The target is a sigma-70 family RNA polymerase sigma factor from an Actinomycetes bacterium.

Target sequence: MRSSLHDEFLQETLPCLDLVYNLARRMVRDPHAVEDLVQETYTRAFEAWTSHRRPRNVESWMATICLNLTRSWLRKASTHRELPTDEIVGGTSGATAESEALQRLGSDAVHAALRELSEEQRAAITLMDLNGFTAKETARITGAPRNTVLSRVHRGRKRLASLLEKKVTIDDET

Starting minibinder: MNFKELLEYIEENPDRESYEKVFEKVEKKIEDKDEFDDDMTPEERKEYRQFAVIFFILIELLS

Predicted structure:
């Protein structure tokens, strides 16, 4: 029974590994913390899998668990200096233009831009823009009203867009 | 313009004005998606994600 249930769990949830990893690494910079969050996500998911009925949407469910763990980690880490490391695991398969462009999203510049956002804005953008969830799905995952999710995404994109303005040093005309 | 055409345009026109033109087009496409609550087809999710990728490429290029 347990081994069959474990195999079923992995078969249903391993396709979500890239989603879980990418969500964690967009929220947290430390690659060791990312690995721990991914592992803890799967541990918590398996515990829930054995005790209750199966989720209708495994991706949304896994994203919810991961986001909750990541938020908890971020609250604790805000009182410590993080070890800044940028060890990007390029886990995307296939050599398409999309897959190559996705590897660019792991760059230091993208991570620095995402740090300009609030945690809520960063989560909403990561879920909607980088992982393709709808506003409704993101509301479910984050536990926020849909209109709040839209406001977070809108404001987050505007803040990121402000990075397209050249740095103002001395110029007062353009 | 599709994803490939936009990538080619960005590569051939590495200047701020051209990046801003592409950014406006991509931003509008992404915002159209914000109103969509129904399940997306795999093709729709791919198209939306491609425009979001270009948005973040532009952030990288201009940061």
């Amino acid at each position: 029974m347990r081994s069959s249930l474990h195999d079923e769990f992995l078969q249903e949830t391993l396709p979500c590994l890239d989603l879980v990893y990418n969500l964690a690494r967009r929220m947290v910079r430390d690659p060791h913390a990312v690995e721990d969050l991914v592992q803890e996500t799967y541990t918590r998911a398996f515990e829930a899998w054995t005790s209750h009925r199966r989720p209708r949407n495994v991706e949304s469910w896994m994203a919810t668990i991961c986001l909750n763990l990541t938020r908890s980690w971020l609250r604790k880490a805000s009182t410590h200096r993080e070890l800044p490391t940028d060890e990007i695991v390029g886990g995307t398969s296939g050599a398409t233009a999309e897959s190559e462009a996705l590897q660019r999203l792991g760059s230091d510049a993208v991570h620095a831009a995402l740090r300009e956002l609030s945690e809520e804005q960063r989560a909403a953008i990561t879920l909607m823009d980088l992982n393709g969830f709808t506003a409704k799905e993101t509301a479910r995952i984050t536990g926020a009203p849909r209109n709040t999710v839209l406001s977070r995404v809108h404001r987050g994109r505007k803040r990121l867009a402000s990075l397209l303005e050249k740095k103002v040093t001395i110029d007062d005309e353009t | 313009m599709n994803f490939k055409e936009l990538l080619e345009y960005i590569e051939e026109n590495p200047d701020r004005e051209s990046y801003e033109k592409v950014f406006e087009k991509v931003e509008k496409k992404i915002e159209d998606k914000d109103e969509f609550d129904d399940d997306m087809t795999p093709e729709e999710r791919k198209e939306y994600r491609q425009f979001a990728v270009i948005f973040f490429i532009l952030i990288e290029l201009l940061s």

All structures and outcomes here are model predictions, and none comes from an experiment.

Design 1 puts E20M, K33M and F55I into the starting binder, the first parent. E20 has no steady contact, K33 hydrogen-bonds to the backbone of target F133, and F55 rests against target L160. Computed binding goes down sharply, and no reliable pose emerges. Methionine cannot replace the lysine's hydrogen bond and isoleucine lacks the ring's reach, so either change could contribute.

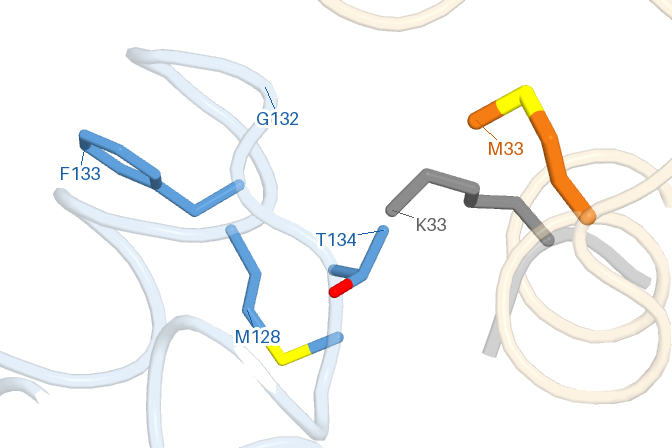
K33M overlaid on the parent's pose near target M128, G132, F133 and T134, with the old side chain gray, the new one orange and target residues blue. Only one of the repeated predictions is pictured each time, with dashes for its possible hydrogen bonds; a bond that most other predictions lack is treated as absent in the text.

Design 2 pairs A52K with E60D, both in helix 3. A52 lies against target D129, while E60 hydrogen-bonds to target S107 and touches A109. The pair is expected to enhance affinity greatly, and this design becomes the parent. K52 forms a salt bridge with D129 and a hydrogen bond to the backbone of target M128, despite the like charge of target R157 nearby. The shorter D60 leans on target L105. Elsewhere, binder E27 and E31 pair with target K158, and K33 loses its hydrogen bond. Giving D129 a positive partner is a plausible source of the gain, though neither mutation is tested alone.

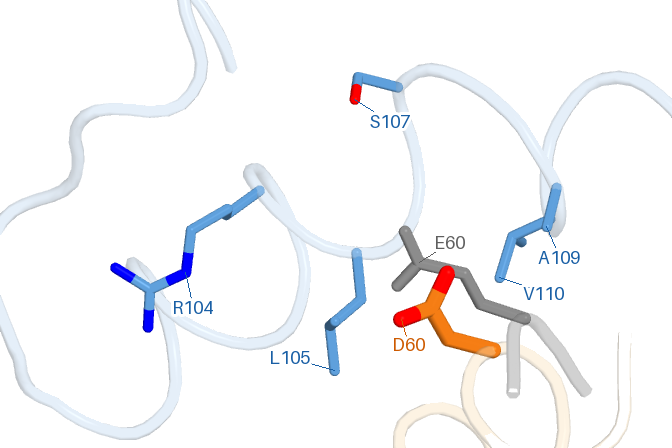
E60D beside target R104, L105, S107, A109 and V110.

Design 3 tries D37E and I57L. D37, in the loop before helix 3, touches target T134 and A135 and hydrogen-bonds to the A135 backbone, while I57 meets target L105. The predicted effect is strongly negative. The binder has no dependable placement, so contacts cannot show which of these conservative changes matters.

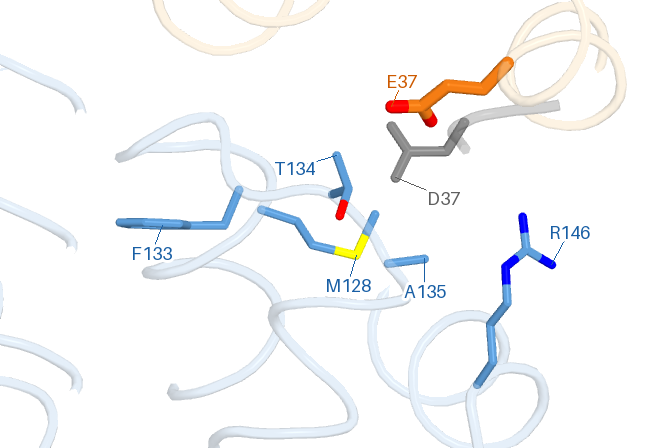
D37E on the parent's pose, near target M128, T134, A135 and R146.

Design 4 combines F36I, F56Y and L62Y. F36 has no regular partner, F56 sits among target L102, V110, I125, D129, L130 and L160, and L62 touches target L164. Together they are predicted to impair binding. Y56 hydrogen-bonds to D129 but loses L102 and V110, Y62 stays on L164, and I36 grazes target R146. A hydroxyl in this mostly hydrophobic pocket may cost more than its hydrogen bond repays.

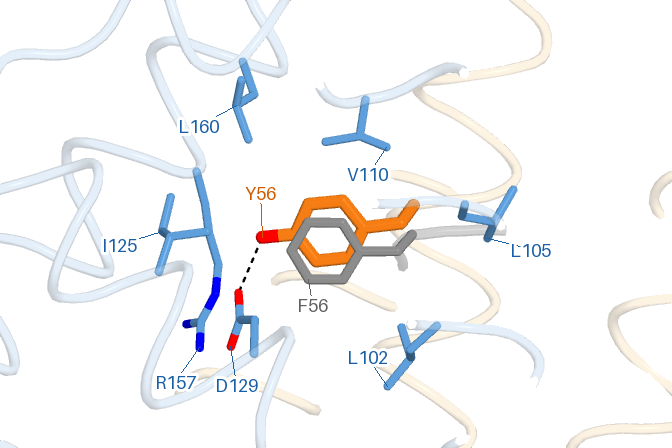
F56Y among target L102, V110, I125, D129 and L160.

Design 5 carries D38E, R45M and F55L. Loop residue D38 hydrogen-bonds to target T134 and the K136 backbone and forms a salt bridge with R146. R45 only brushes T134, and F55 now lies against target R157. The set is predicted to be very harmful, leaving the pose uncertain. A longer acid could misalign the loop's bonds, and leucine offers the arginine no flat face to rest on.

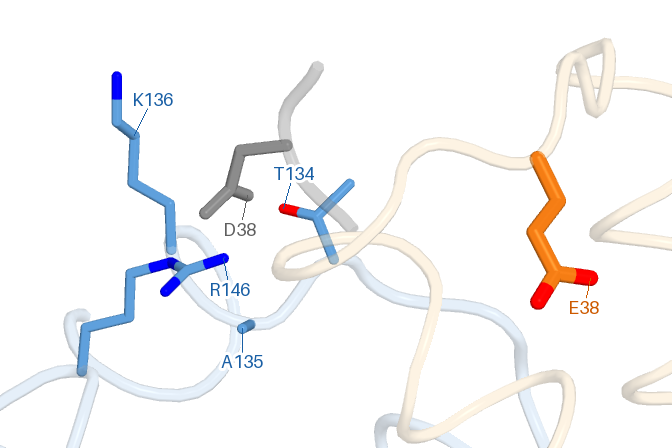
D38E on the parent's pose, beside target T134, A135, K136 and R146.

Design 6 makes D38L, F56Y and L62I, at the acid paired with target R146, the ring in the pocket and the leucine on target L164. Predicted affinity is reduced severely, and the model cannot settle on a complex. Design 4 keeps a pose with Y56, so suspicion falls on the other changes, especially D38L, which removes both charge and side-chain hydrogen bonding.

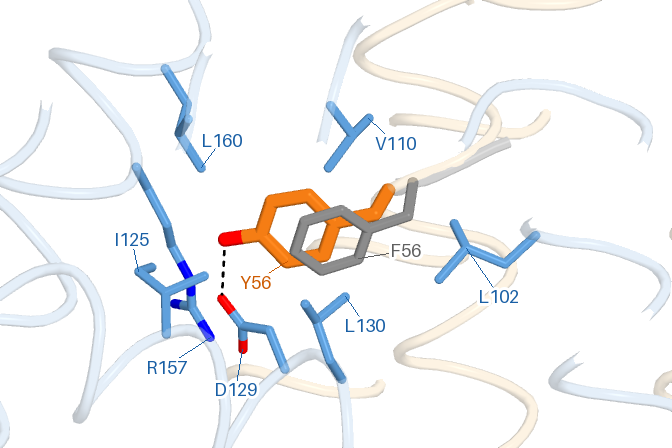
F56Y surrounded by target L102, V110, I125, D129, L130 and L160.

Design 7 joins E17K, at a helix 2 position without steady contacts, to D37E, at the residue bonded to target A135. Computed binding drops steeply, with no trustworthy pose. D37E is shared with design 3, but reversing the charge at 17 could also matter, and the two are not separated.

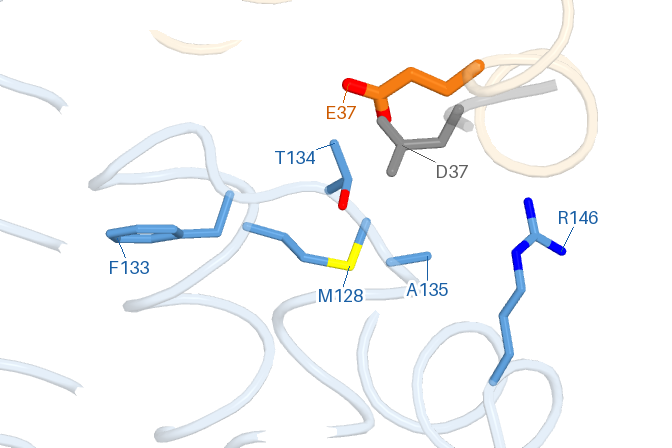
D37E on the parent's pose, next to target M128, F133, A135 and R146.

Design 8 tests K52M and F55L. K52 binds target D129 and the M128 backbone, and F55 lies along target R157. These mutations are expected to reduce affinity substantially, and the binding mode is unresolved. Methionine has about lysine's length but can make neither of its polar bonds. That suggests the charged tip matters, though the lost ring at 55 may share the blame.

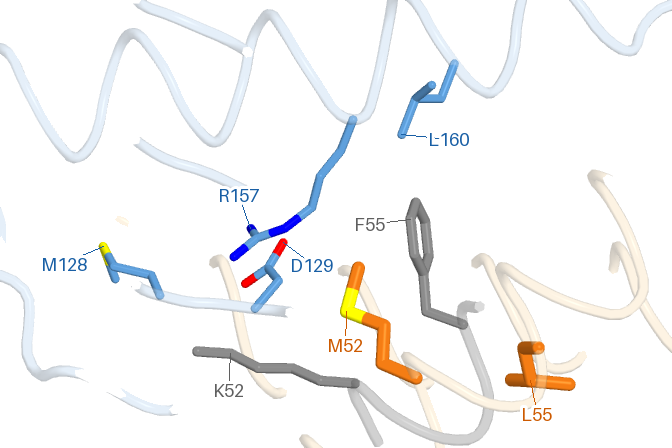
K52M and F55L on the parent's pose, with target M128, D129, R157 and L160.

Design 9 introduces D34P, D38Y and S63T. D34 and D38 form salt bridges with target R157 and R146 respectively, while the terminal S63 skims target A109 and L164. The predicted effect is heavily negative, and no convincing complex forms. Both arginines lose an acidic partner, and proline may also distort the end of helix 2.

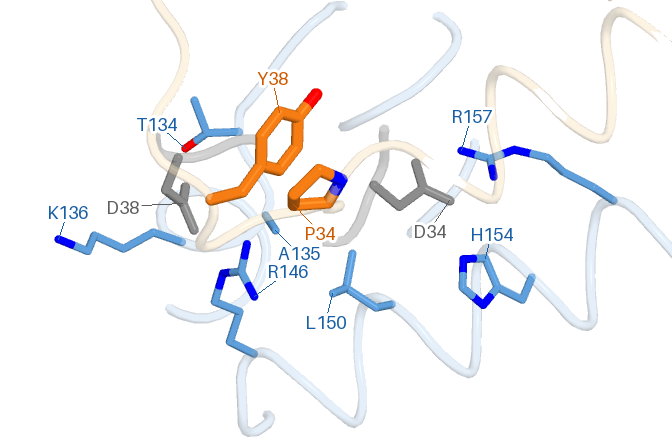
D38Y and D34P on the parent's pose, near target T134, K136, R146 and R157.

Design 10 changes the I30 contact with target R157 through I30L, and the pocket residue F56 through F56P. This is predicted to impair binding badly, and the pose becomes unreliable. Proline is the likelier cause, since it would leave the pocket largely empty and break backbone hydrogen bonding within helix 3.

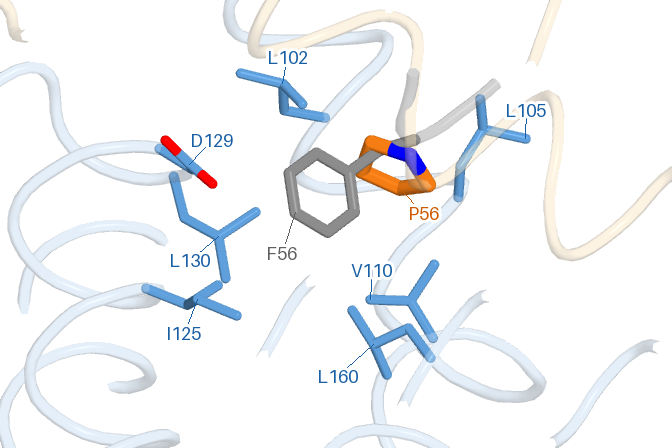
F56P on the parent's pose, among target L102, V110, I125, L130 and L160.

Design 11 makes I59L and S63G near the C-terminus. I59 touches target V110 and L164, and S63 lightly meets A109 and L164. Computed binding goes down. L59 trades V110 for target L160 and A161, G63 grazes L164 and V168, and binder I30 loses target R157. Leucine's different branching may shift how the helices sit, or glycine may loosen the chain end.

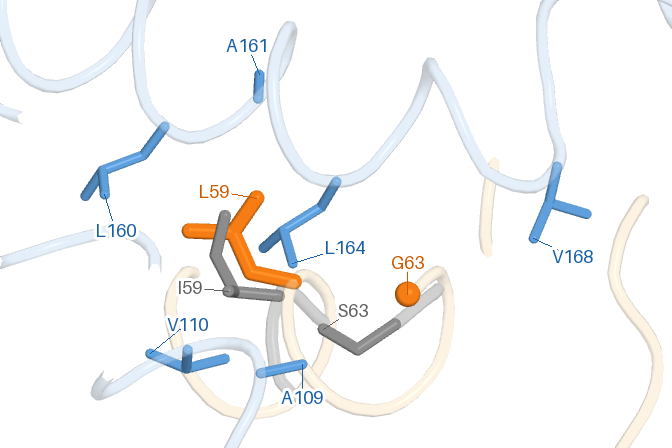
I59L and S63G near target V110, L160, A161, L164 and V168.

Design 12 places E27Q, I30N and D34Y along helix 2. E27 pairs with target K158, I30 leans on target R157, and D34 pairs with that same arginine. The combination is predicted to be strongly harmful, with no credible pose. Stripping acids and a hydrophobic contact from the face opposite this basic stretch probably spoils the match.

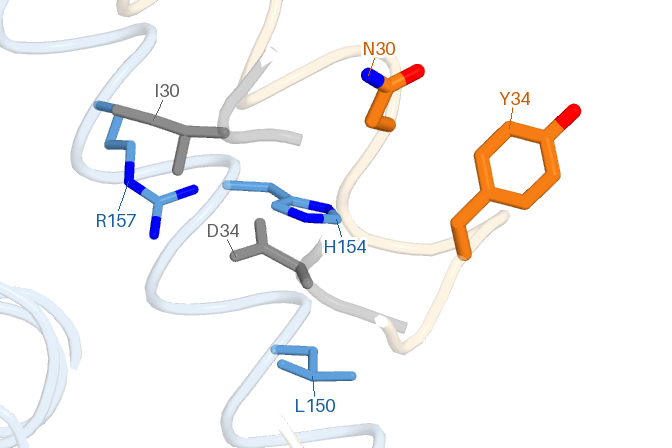
D34Y and I30N on the parent's pose, facing target L150, H154 and R157.

Design 13 consists of E11A, V22A and I57L. Of the old residues, only I57 steadily touches the target, at L105. The expected result is a large reduction in affinity. The binder stays docked, with L57 just reaching L105 and neither alanine engaging the target. Such modest contact changes do not explain the size of the loss, and weaker packing within the binder is one possibility.

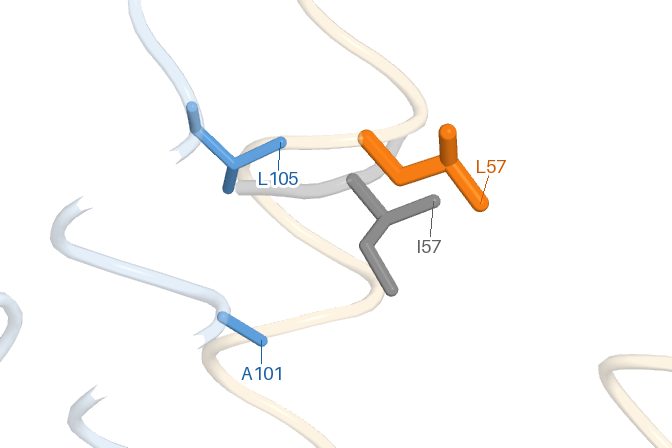
I57L beside target A101 and L105.

Design 14 pairs F36Y with R45E. F36 has no lasting target contact, and R45 only skims target T134. Computed binding falls a long way. Neither new residue holds a contact, but binder D38 loses its hydrogen bonds to target T134 and K136, and D37 no longer packs against A135. The effect looks indirect, perhaps because an added negative charge or hydroxyl unsettles the acidic loop.

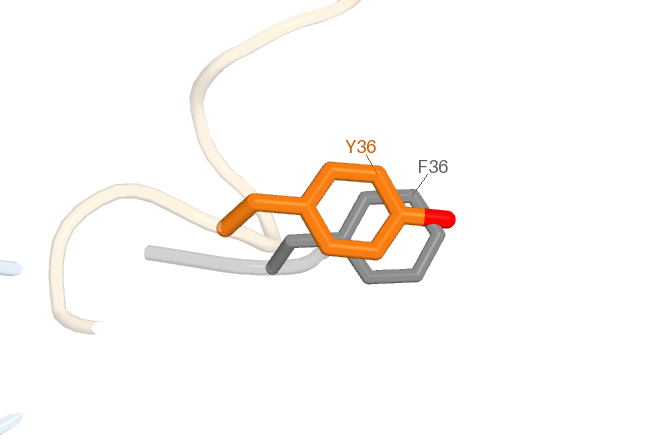
F36Y, with no target residue close enough to draw.

Design 15 mutates neighbors with F56H and I57V. F56 fills the pocket around target I125 and L130, and I57 touches target L105. The predicted effect is markedly negative. H56 hydrogen-bonds to target D129 and keeps L130 but loses L102, V110, I125 and L160. V57 loses L105, and binder K52 gives up its salt bridge. The smaller, polar ring probably underfills the pocket and may compete with K52 for D129.

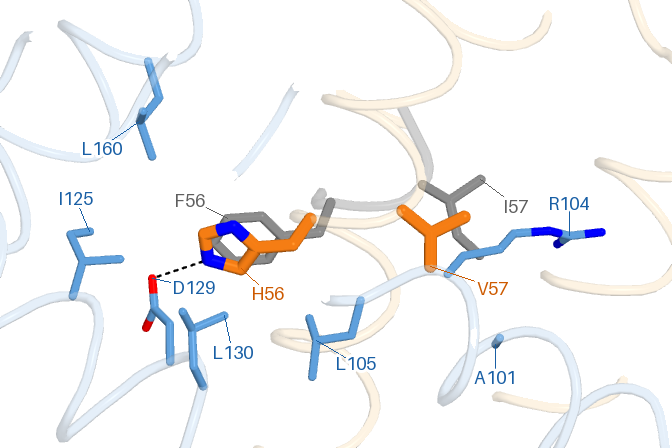
F56H and I57V near target L105, I125, D129, L130 and L160.

Design 16 brings together F3Y, D37E and V53K. F3 has no steady contact in the parent, D37 binds the backbone of target A135, and V53 touches target E98. The set is predicted to improve binding, and it becomes the new parent. E37 keeps the A135 bond while reaching target M128 and forming a salt bridge with R146. K53 lies against target L105, and Y3 remains unengaged. Binder R49 gains a hydrogen bond to the backbone of target G132, while D38 loses its bonds to T134 and K136. Glutamate's extra reach may help, but D37E also appears in designs 3 and 7, so any benefit seems to depend on its companions.

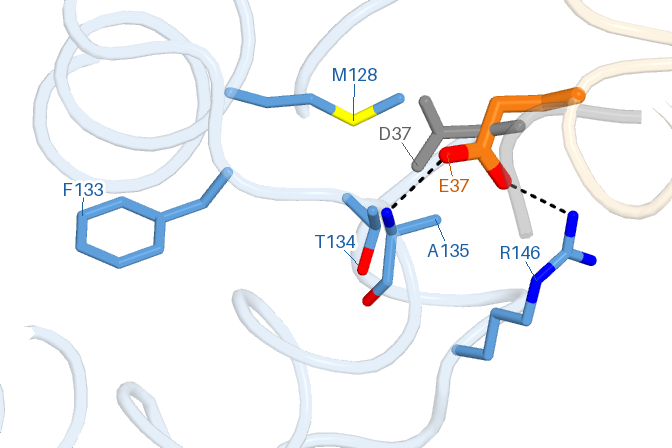
D37E with target M128, F133, T134, A135 and R146.

Design 17 applies F23A and D34W to this parent. F23 covers target A161 and L164, and D34 forms a salt bridge with target R157. The pair is predicted to be highly harmful, and the binder finds no reliable position. Alanine likely uncovers a hydrophobic patch, while tryptophan puts bulk where a charge partner stood.

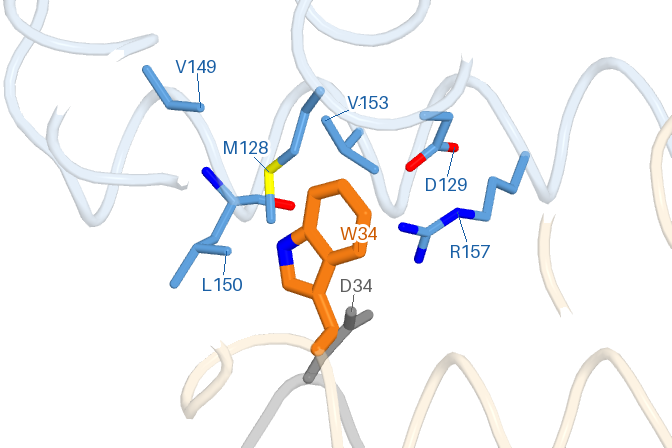
D34W on the parent's pose, near target M128, D129, L150, V153 and R157.

Design 18 combines F23A, D60Q and S63D. F23 lies on target A161 and L164, D60 now hydrogen-bonds to target S107, and S63 brushes target A109, L164 and K167. These changes are expected to reduce affinity. A23 scarcely reaches L164, Q60 makes only glancing contacts around S107, and D63 has no steady partner. Binder R16 picks up target L163 and L164, apparently too little to offset the lost ring and hydrogen bond. A pose survives F23A here, which points to D34W as a contributor in design 17.

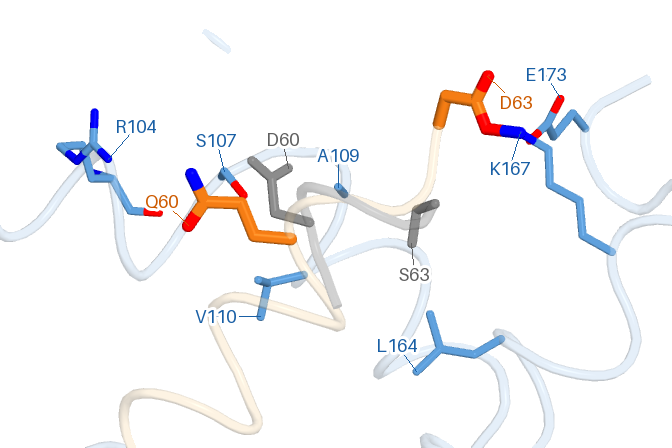
D60Q and S63D near target S107, A109, L164 and K167.

Design 19 makes E27M and K53M. In this parent E27 only lightly touches target R157, K158 and A161, and K53 rests on target L105. Computed binding goes down. M27 packs more closely against those same residues, while M53 loses L105. The added packing may not make up for that loss, or for removing a negative charge beside basic residues.

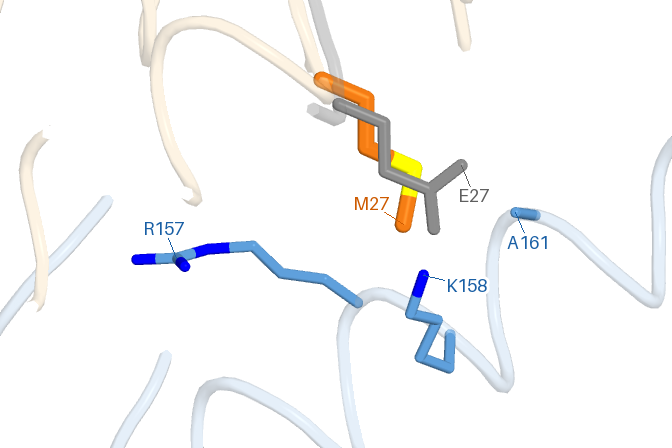
E27M facing target R157, K158 and A161.

Design 16 is the best overall. It carries A52K and E60D from design 2 along with F3Y, D37E and V53K, and its confidently modelled interface is predicted to bind far better than the start.

Final sequence: MNYKELLEYIEENPDRESYEKVFEKVEKKIEDKDEFEDDMTPEERKEYRQFKKIFFILIDLLS

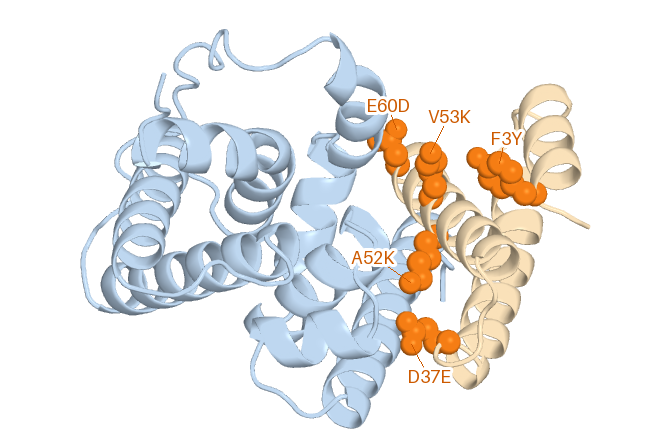
The final complex, with the target pale blue, the binder pale orange and side chains that differ from the start as orange spheres.

Most positions change only in combination, so the lessons are inferences. The predictions favor a hydrophobic center on the binder, with phenylalanine at 56 against target I125, L130 and L160, and F23, I59 and L62 covering target L164 and its neighbors. Binder I30 and F55 supply nonpolar surfaces for the long side chain of target R157.

Around that center, they favor matched charges. Lysine at 52 pairs with target D129, while acids at 31, 34 and 37–38 meet target K158, R157 and R146 respectively. At the edges, binder D60 hydrogen-bonds to target S107, R49 bonds to the G132 backbone, and K53 rests on L105.

The predictions disfavor designs that put a polar ring or proline at 56, shrink F23 or F55, or remove charge at 27, 34, 38 or 52. Even swaps at 57 and 59 that stay hydrophobic, and changes at 36 and 45 with little direct contact, appear in designs with lower computed binding, so these positions are best left as they are.